# Side-chain swaps in a minibinder against an Acinetobacter DUF4377 protein

The target is a DUF4377 domain-containing protein from Acinetobacter. Its binding site combines strand residues with neighbouring loops and presents a mixture of charged, aromatic and small polar side chains.

Target sequence: MLKQIVALSFSLVITSHLMAQSTAPQAHYETIFMEIAPQKRVCHGIGVTECLQYKKFVFDENGQKIYKNSAWYNLYTPIEGYEHNPTRQATLRIKSYSVKNPPADSSSVRYVLEKQI

Starting binder, 63 residues: QRLQLQLRLIEENMRELQQELYRVNHSQGGSERGKRAIREDIQGHLRDTQQKYERVQRQMQQQ

In silico complex, binder last:
Amino acid sequence: MLKQIVALSFSLVITSHLMAQSTAPQAHYETIFMEIAPQKRVCHGIGVTECLQYKKFVFDENGQKIYKNSAWYNLYTPIEGYEHNPTRQATLRIKSYSVKNPPADSSSVRYVLEKQI
Amino acid sequence: QRLQLQLRLIEENMRELQQELYRVNHSQGGSERGKRAIREDIQGHLRDTQQKYERVQRQMQQQ
């Protein structure tokens, strides 16, 4: 009587996870691209002490990157779905949504990772 | 052509920074110390971006 295998309880968790991952659909977003530096820097934003460093860019007609900012900027808006790896620079394709009437401590822009390149 | 694209992207960056500054100035929460720190950071980027705009514009006039 040492082995009891109960596999049925996990099926309910799967449905809950699917519902929890469904955020409010928004029809209006822009696709943007960012490079994220491996190292974070100290910053003094609202509720944060370290910030990811980013550069925004676009691809030109030849597929080459042209940067909007040439220096690393502090990222104050989290990127949903992105998991930072401090050993490498990341290149991200991001959906950027405008958030109307955000909560007091929230950004008016919401970033959702579409793909890590 | 490349300088024209760079100038347009710099203008877009300035508009995005100005919009971010507006959002920080009109947010209804957070600490004033935190908001001031973000505001000062964005303003620094705006100054650097304006200087870059002037350099690229000058390069275009020399061509």

The binder's first helix lies along the target's Val58, Ile66 and Lys68, while its second meets the loop residues His44, Tyr73 and Tyr76. All structures and binding outcomes here come from computation, not experiment. Each round modifies the current lead, initially the starting binder, and is judged against it.

## Round 1: D41R

The binder's Asp41, in the second helix, hydrogen bonds to the target's Tyr76. The D41R variant is predicted to lose affinity. No reliable binding pose emerges, perhaps because a long, positive side chain is hard to accommodate here.

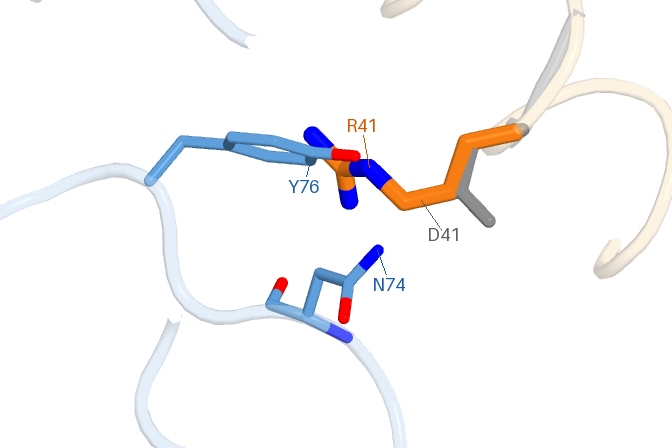
D41R, overlaid on the earlier pose near Asn74 and Tyr76, with the old side chain gray, the new one orange and target residues blue. Dashes in these pictures mark polar contacts in a single prediction; the text follows the consensus of the predictions, so the two can differ.

## Round 2: R23T and H45T

Arg23, in the binder's first helix, touches and hydrogen bonds to the target's Ser108, while the binder's His45 rests on Tyr73. Swapped into the current lead, R23T and H45T impair predicted binding. The complex cannot be modelled with confidence, and neither swap can be blamed individually.

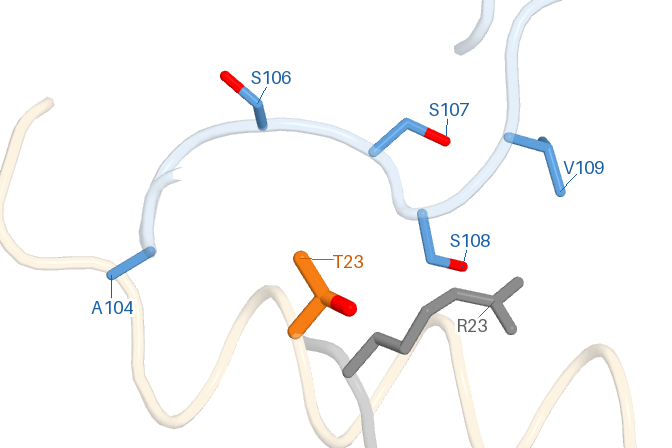
R23T beside the target's Ala104 and Ser106 to Val109.

## Round 3: E16F and E20D

The binder's Glu16 forms salt bridges with the target's Lys56 and Lys68, whereas nearby Glu20 has no lasting contact. Assuming the binder acquires E16F and E20D, the complex is expected to be less stable. Its geometry becomes uncertain. Losing the salt bridges is a plausible cause, although both swaps may contribute.

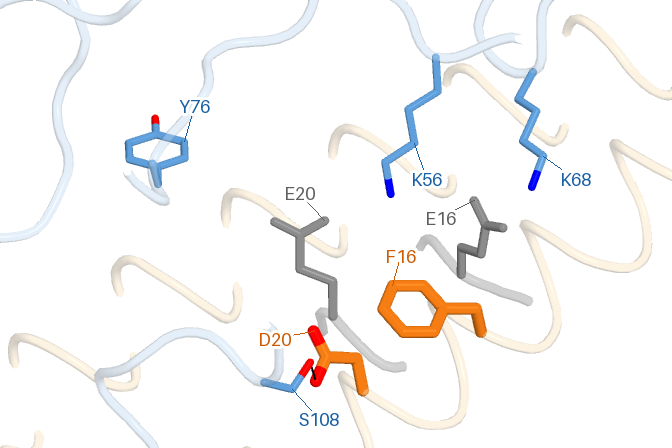
E16F and E20D with the target's Lys56, Lys68, Tyr76 and Ser108.

## Round 4: E16R

This swap reverses the charge of the binder's Glu16, the partner of those two lysines. The E16R variant is predicted to show weaker binding than the current lead. No dependable pose is found, and arginine probably turns an attraction into a repulsion.

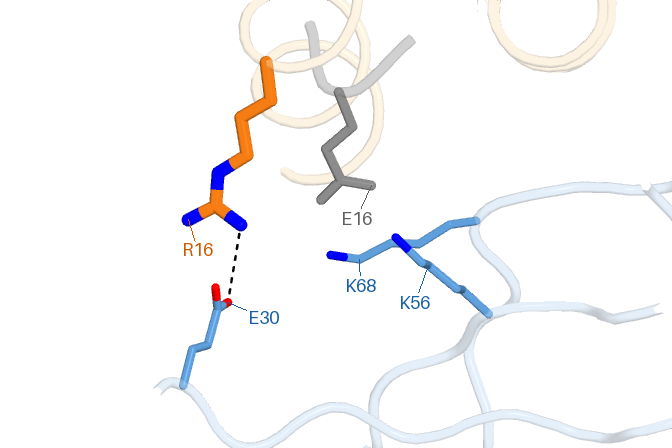
E16R near the target's Glu30, Lys56 and Lys68.

## Round 5: H45F and K52M

In the binder's second helix, His45 lies against the target's Tyr73 and Lys52 only grazes Ser70. The H45F and K52M variant is predicted to gain affinity, and it becomes the current lead.

Phe45 contacts Tyr73 and Asn74, with a backbone hydrogen bond to the tyrosine. Met52 stretches across the target's Tyr67, Lys68, Asn69 and Ser70. Elsewhere, the binder's Arg2 reaches Ile66, its Gln6 bonds to the Tyr67 backbone, and its Arg55 bonds to Ser70. Better nonpolar packing may seat both helices more closely, but this round cannot divide the credit.

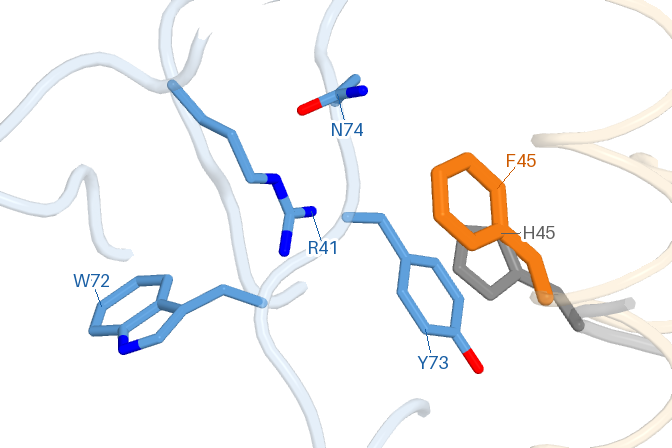
H45F with the target's Arg41, Trp72, Tyr73 and Asn74.

## Round 6: N13D

Asn13, in the binder's first helix, touches the target's Lys68 and hydrogen bonds to its backbone. Introduced into the current lead, N13D severely impairs predicted binding. The model offers no trustworthy pose. Aspartate has much the same shape as asparagine, so the likely problem is a charge placed where it must give up water.

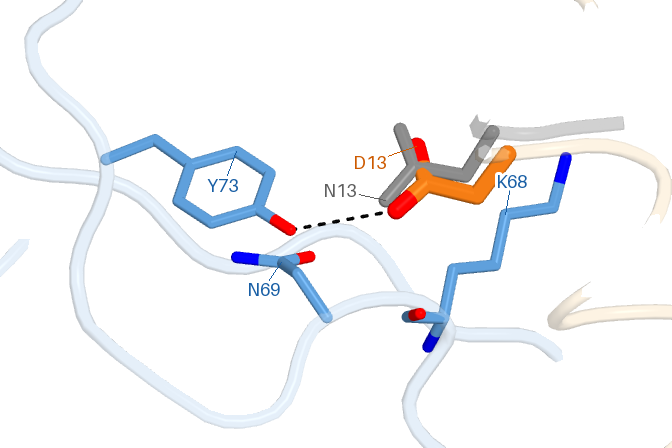
N13D beside the target's Lys68, Asn69 and Tyr73.

## Round 7: R23L

In the current lead, the binder's Arg23 touches the target's Pro102 and Ser108 and hydrogen bonds to the backbone of Pro103 and Ser106. With R23L, the modelled complex is more stable, and the swap is carried forward.

Leu23 keeps only the Ser108 contact, while the binder's Asp48 gains packing and a hydrogen bond with Tyr73. Since local contacts are lost, the benefit may come from removing a positive charge or letting the helices settle differently.

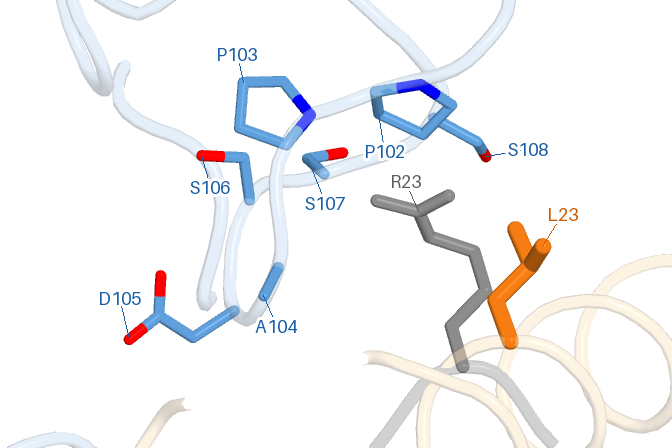
R23L beside the target loop from Pro102 to Ser108.

## Round 8: N13L

The binder's Asn13 still lies against the target's Lys68, bonded to its backbone. The N13L variant is predicted to bind far more strongly than the current lead, and replaces it.

Leu13 nestles against Lys68, Asn69 and Tyr73. The binder's Ile10, Leu17 and Ile38 gain contacts with Lys68, Tyr73 and His44 respectively, although its Leu23 leaves Ser108 and its Asp41 loses its hold on Tyr76. The tyrosine ring and the lysine's hydrocarbon stem apparently form a site that rewards nonpolar packing over a hydrogen bond, which also fits the aspartate result.

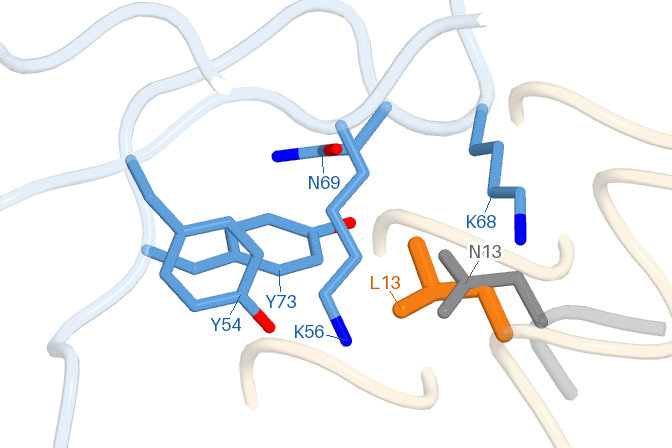
N13L among the target's Tyr54, Lys56, Lys68, Asn69 and Tyr73.

## Round 9: E16Q

The binder's Glu16 now forms a single salt bridge, with the target's Lys56. The E16Q variant is predicted to lose much of its affinity. The binder adopts a different pose, in which Gln16 touches Tyr76 and His44, hydrogen bonding to the former and to the backbone of the latter. Glutamine preserves size but removes charge, so the salt bridge probably helps fix the binder's orientation.

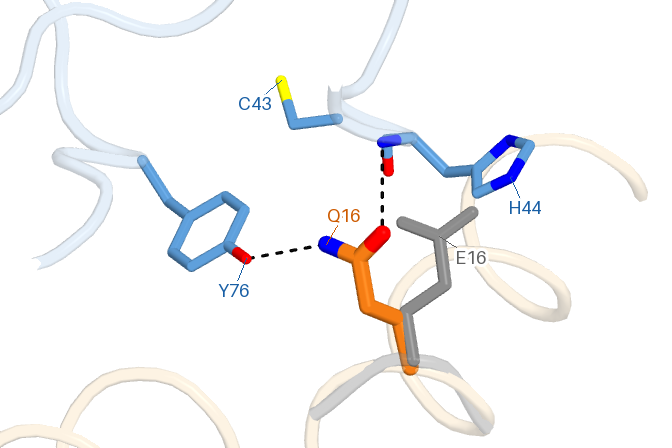
E16Q near the target's Cys43, His44 and Tyr76, with the old binder overlaid on the new pose.

## Round 10: L23T and I42L

The binder's Leu23 rests on the target's Ser106, and its Ile42 on Tyr76. Swapped into the current lead, L23T and I42L leave predicted binding about the same, so neither is kept.

Both new side chains only brush their partners. Binder residues 27 to 29 gain hydrogen bonds to Asp105, while the binder's Leu13 and Leu17 lose Tyr73. These changes may offset each other.

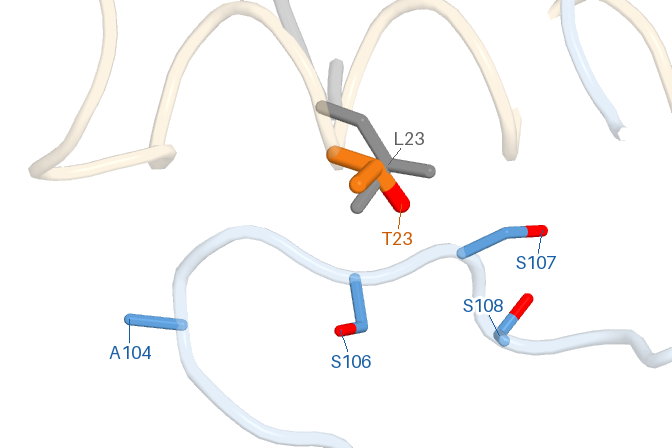
L23T with the target's Ala104, Ser106, Ser107 and Ser108.

## Round 11: M52V

The binder's Met52 spans the target's Tyr67 to Ser70. If the binder acquires M52V, the complex is expected to be far less stable. Val52 scarcely reaches Ser70, and the binder's Gln6, Ile10 and Ile38 lose their respective links to the Tyr67 backbone, Lys68 and His44. Nonpolar character alone seems insufficient, and methionine probably succeeds by being both long and uncharged.

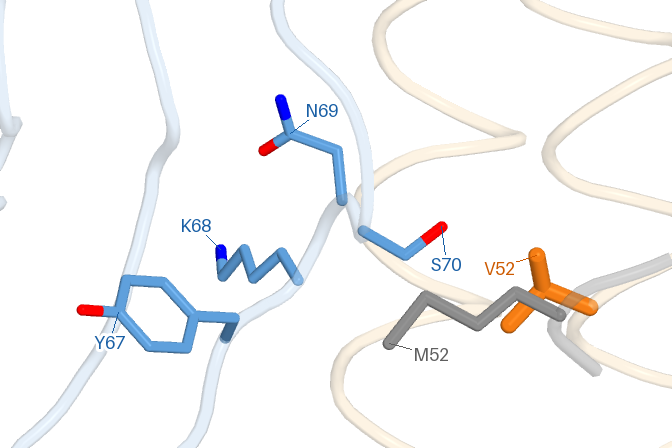
M52V facing the target's Tyr67, Lys68, Asn69 and Ser70.

## Round 12: D41G

By now the binder's Asp41 makes only glancing contact with the target's Asn74 and Tyr76. The D41G variant is predicted to bind on par with the current lead, which stays. Gly41 just skims Tyr76. The side chain appears dispensable in this lead, suggesting that the earlier arginine introduced a problem of its own.

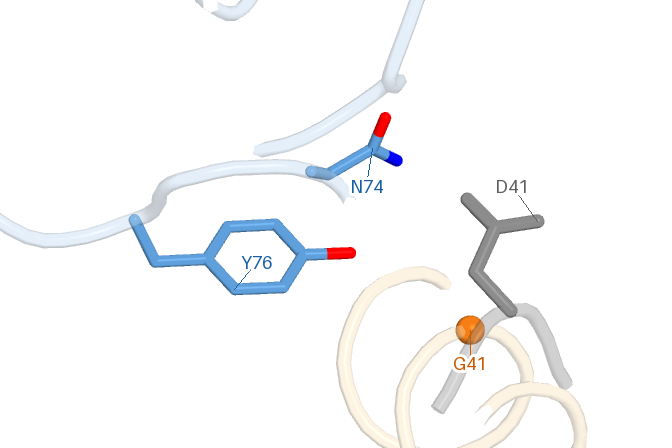
D41G near the target's Asn74 and Tyr76.

## Round 13: Q6W

Early in the binder's first helix, Gln6 touches the target's Ile66 and hydrogen bonds to the Tyr67 backbone. The Q6W variant is predicted to suffer a large loss of affinity. No convincing pose remains. The rigid indole is probably too bulky to reproduce glutamine's close approach to the strand.

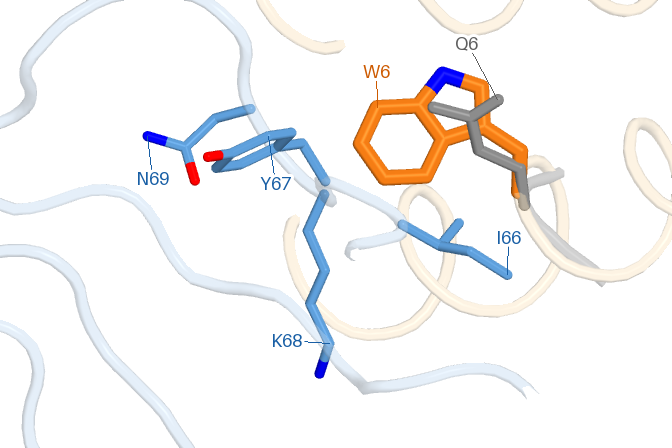
Q6W, overlaid on the earlier pose beside the target's Ile66 to Asn69.

## Round 14: Q28H and F45Q

Gln28, in the binder's loop, lightly touches the target's Asp105, while the binder's Phe45 contacts Tyr73 and Asn74. Together, Q28H and F45Q hardly alter predicted binding, and the lead is unchanged.

His28 makes a backbone hydrogen bond to Asp105. Gln45 retains the packing and backbone bond to Tyr73 but loses Asn74. The binder's Ser27 gains Asp105 and its Asp41 regains Tyr76, while its Leu13 and Leu17 lose Tyr73 and its Ile42 loses Tyr76. Position 45 may not need an aromatic ring, though the loop swap could mask a cost.

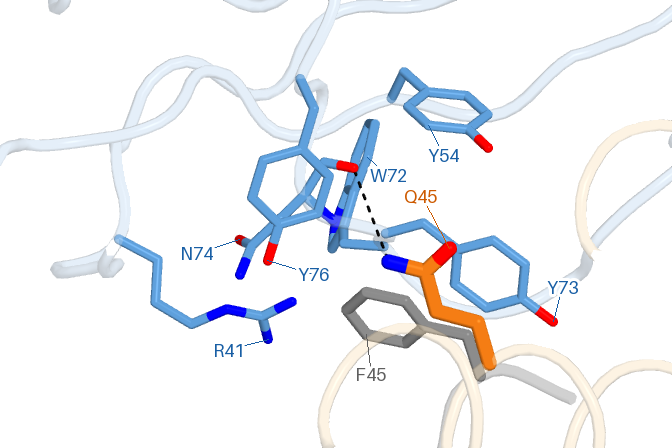
F45Q with the target's Arg41, Tyr54, Trp72, Tyr73, Asn74 and Tyr76.

## Round 15: T49Y

Thr49, in the binder's second helix, hydrogen bonds to the target's Tyr73 through both backbone and side chain. With T49Y, the complex is predicted to be much less stable. The binder cannot be placed reliably. A large ring may crowd Tyr73 and carry the hydroxyl out of bonding position.

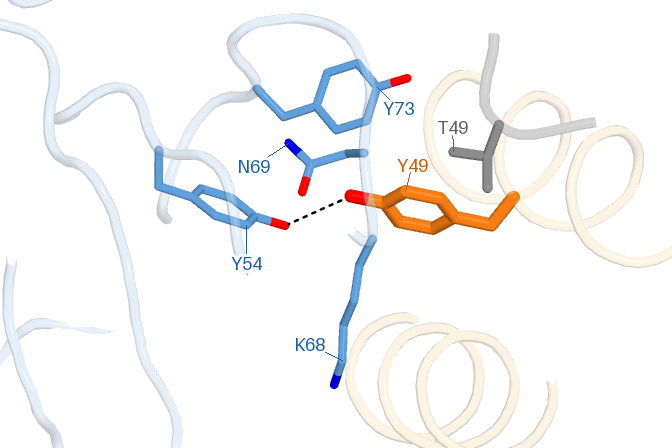
T49Y near the target's Tyr54, Lys68, Asn69 and Tyr73.

## Round 16: T49V

This swap replaces the hydroxyl of the binder's Thr49, which bonds to the target's Tyr73, with a methyl group. The T49V variant is predicted to bind far more weakly than the current lead. Again the pose is unresolved. Because valine closely matches threonine in shape, a precisely placed hydroxyl is probably what both replacements lack.

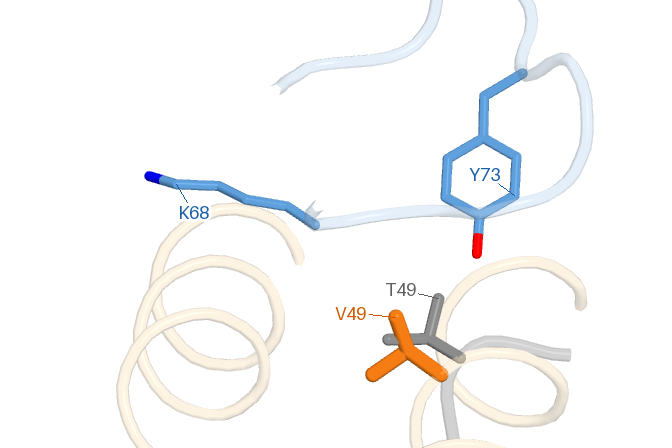
T49V beside the target's Lys68 and Tyr73.

## Round 17: L23K

The binder's Leu23 sits against the target's Ser106. The L23K variant is predicted to lose affinity sharply. The pose shifts, Lys23 finds no stable partner, and the binder's Leu17 leaves Tyr73. Together with the gain on replacing arginine, this suggests that positive charge is unwelcome here, although the contacts do not show why.

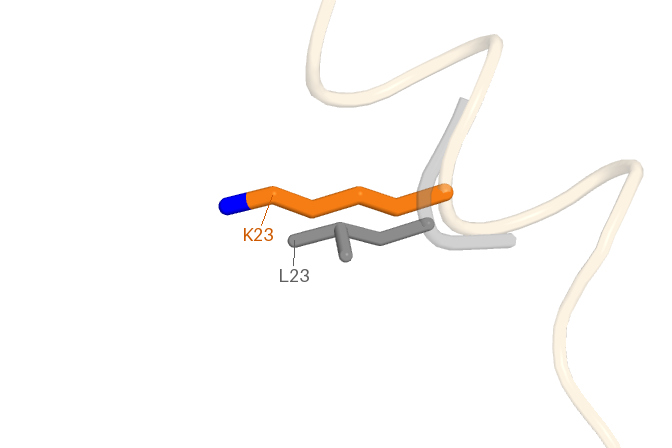
L23K, with the old binder overlaid on the new pose and no target residue close enough to draw.

## Round 18: L23Q

Here an uncharged amide replaces the binder's Leu23 beside the target's Ser106. Swapped into the current lead, L23Q leaves predicted binding essentially unchanged and is not adopted. Gln23 hydrogen bonds to the Ser108 backbone, apparently a fair exchange for leucine's packing.

## The final design

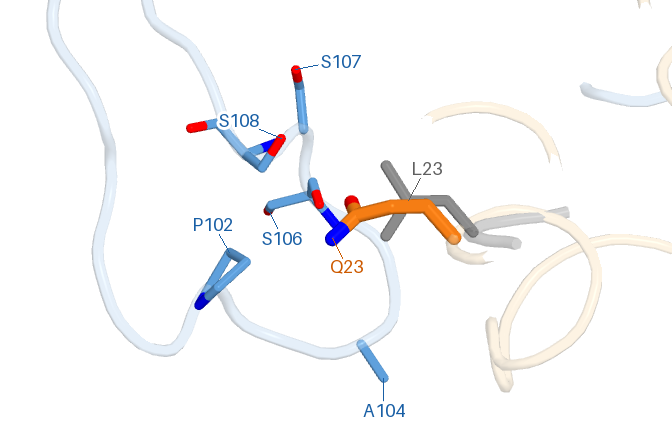
L23Q with the target's Pro102, Ala104 and Ser106 to Ser108.

The best design is the lead from round 8, carrying N13L, R23L, H45F and K52M. Its modelled interface is confident, and it is predicted to bind far better than the starting binder.

Final sequence: QRLQLQLRLIEELMRELQQELYLVNHSQGGSERGKRAIREDIQGFLRDTQQMYERVQRQMQQQ

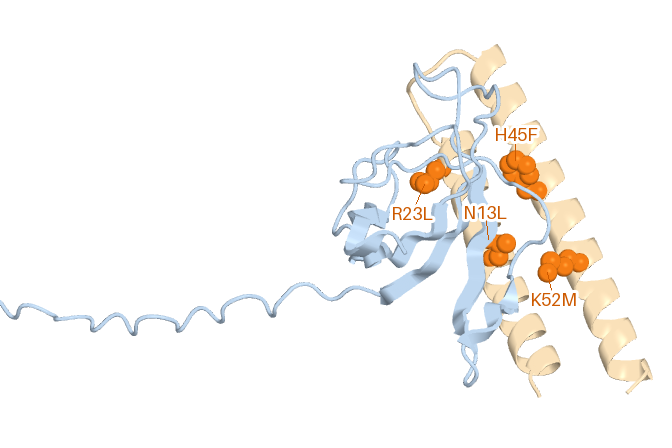
The final complex, with the target pale blue, the binder pale orange and side chains that differ from the start as orange spheres.

## What this target wants

The predictions favor a binder that covers the target's surface from Ile66 to Tyr73 with nonpolar side chains, chiefly leucine at binder position 13 and a long, uncharged methionine at 52. Three polar binder residues appear to hold this patch in register: Glu16 pairing with Lys56, Gln6 bonding to the Tyr67 backbone, and Thr49 offering its hydroxyl to Tyr73.

Binder positions 23, 41 and 45 look more flexible. Leucine or glutamine serves at 23, aspartate or glycine at 41, and phenylalanine or possibly glutamine at 45. The predictions disfavor positive charge at 23, arginine at 41, aspartate at 13, tryptophan at 6, a short side chain at 52, and losing either the charge at 16 or the threonine at 49.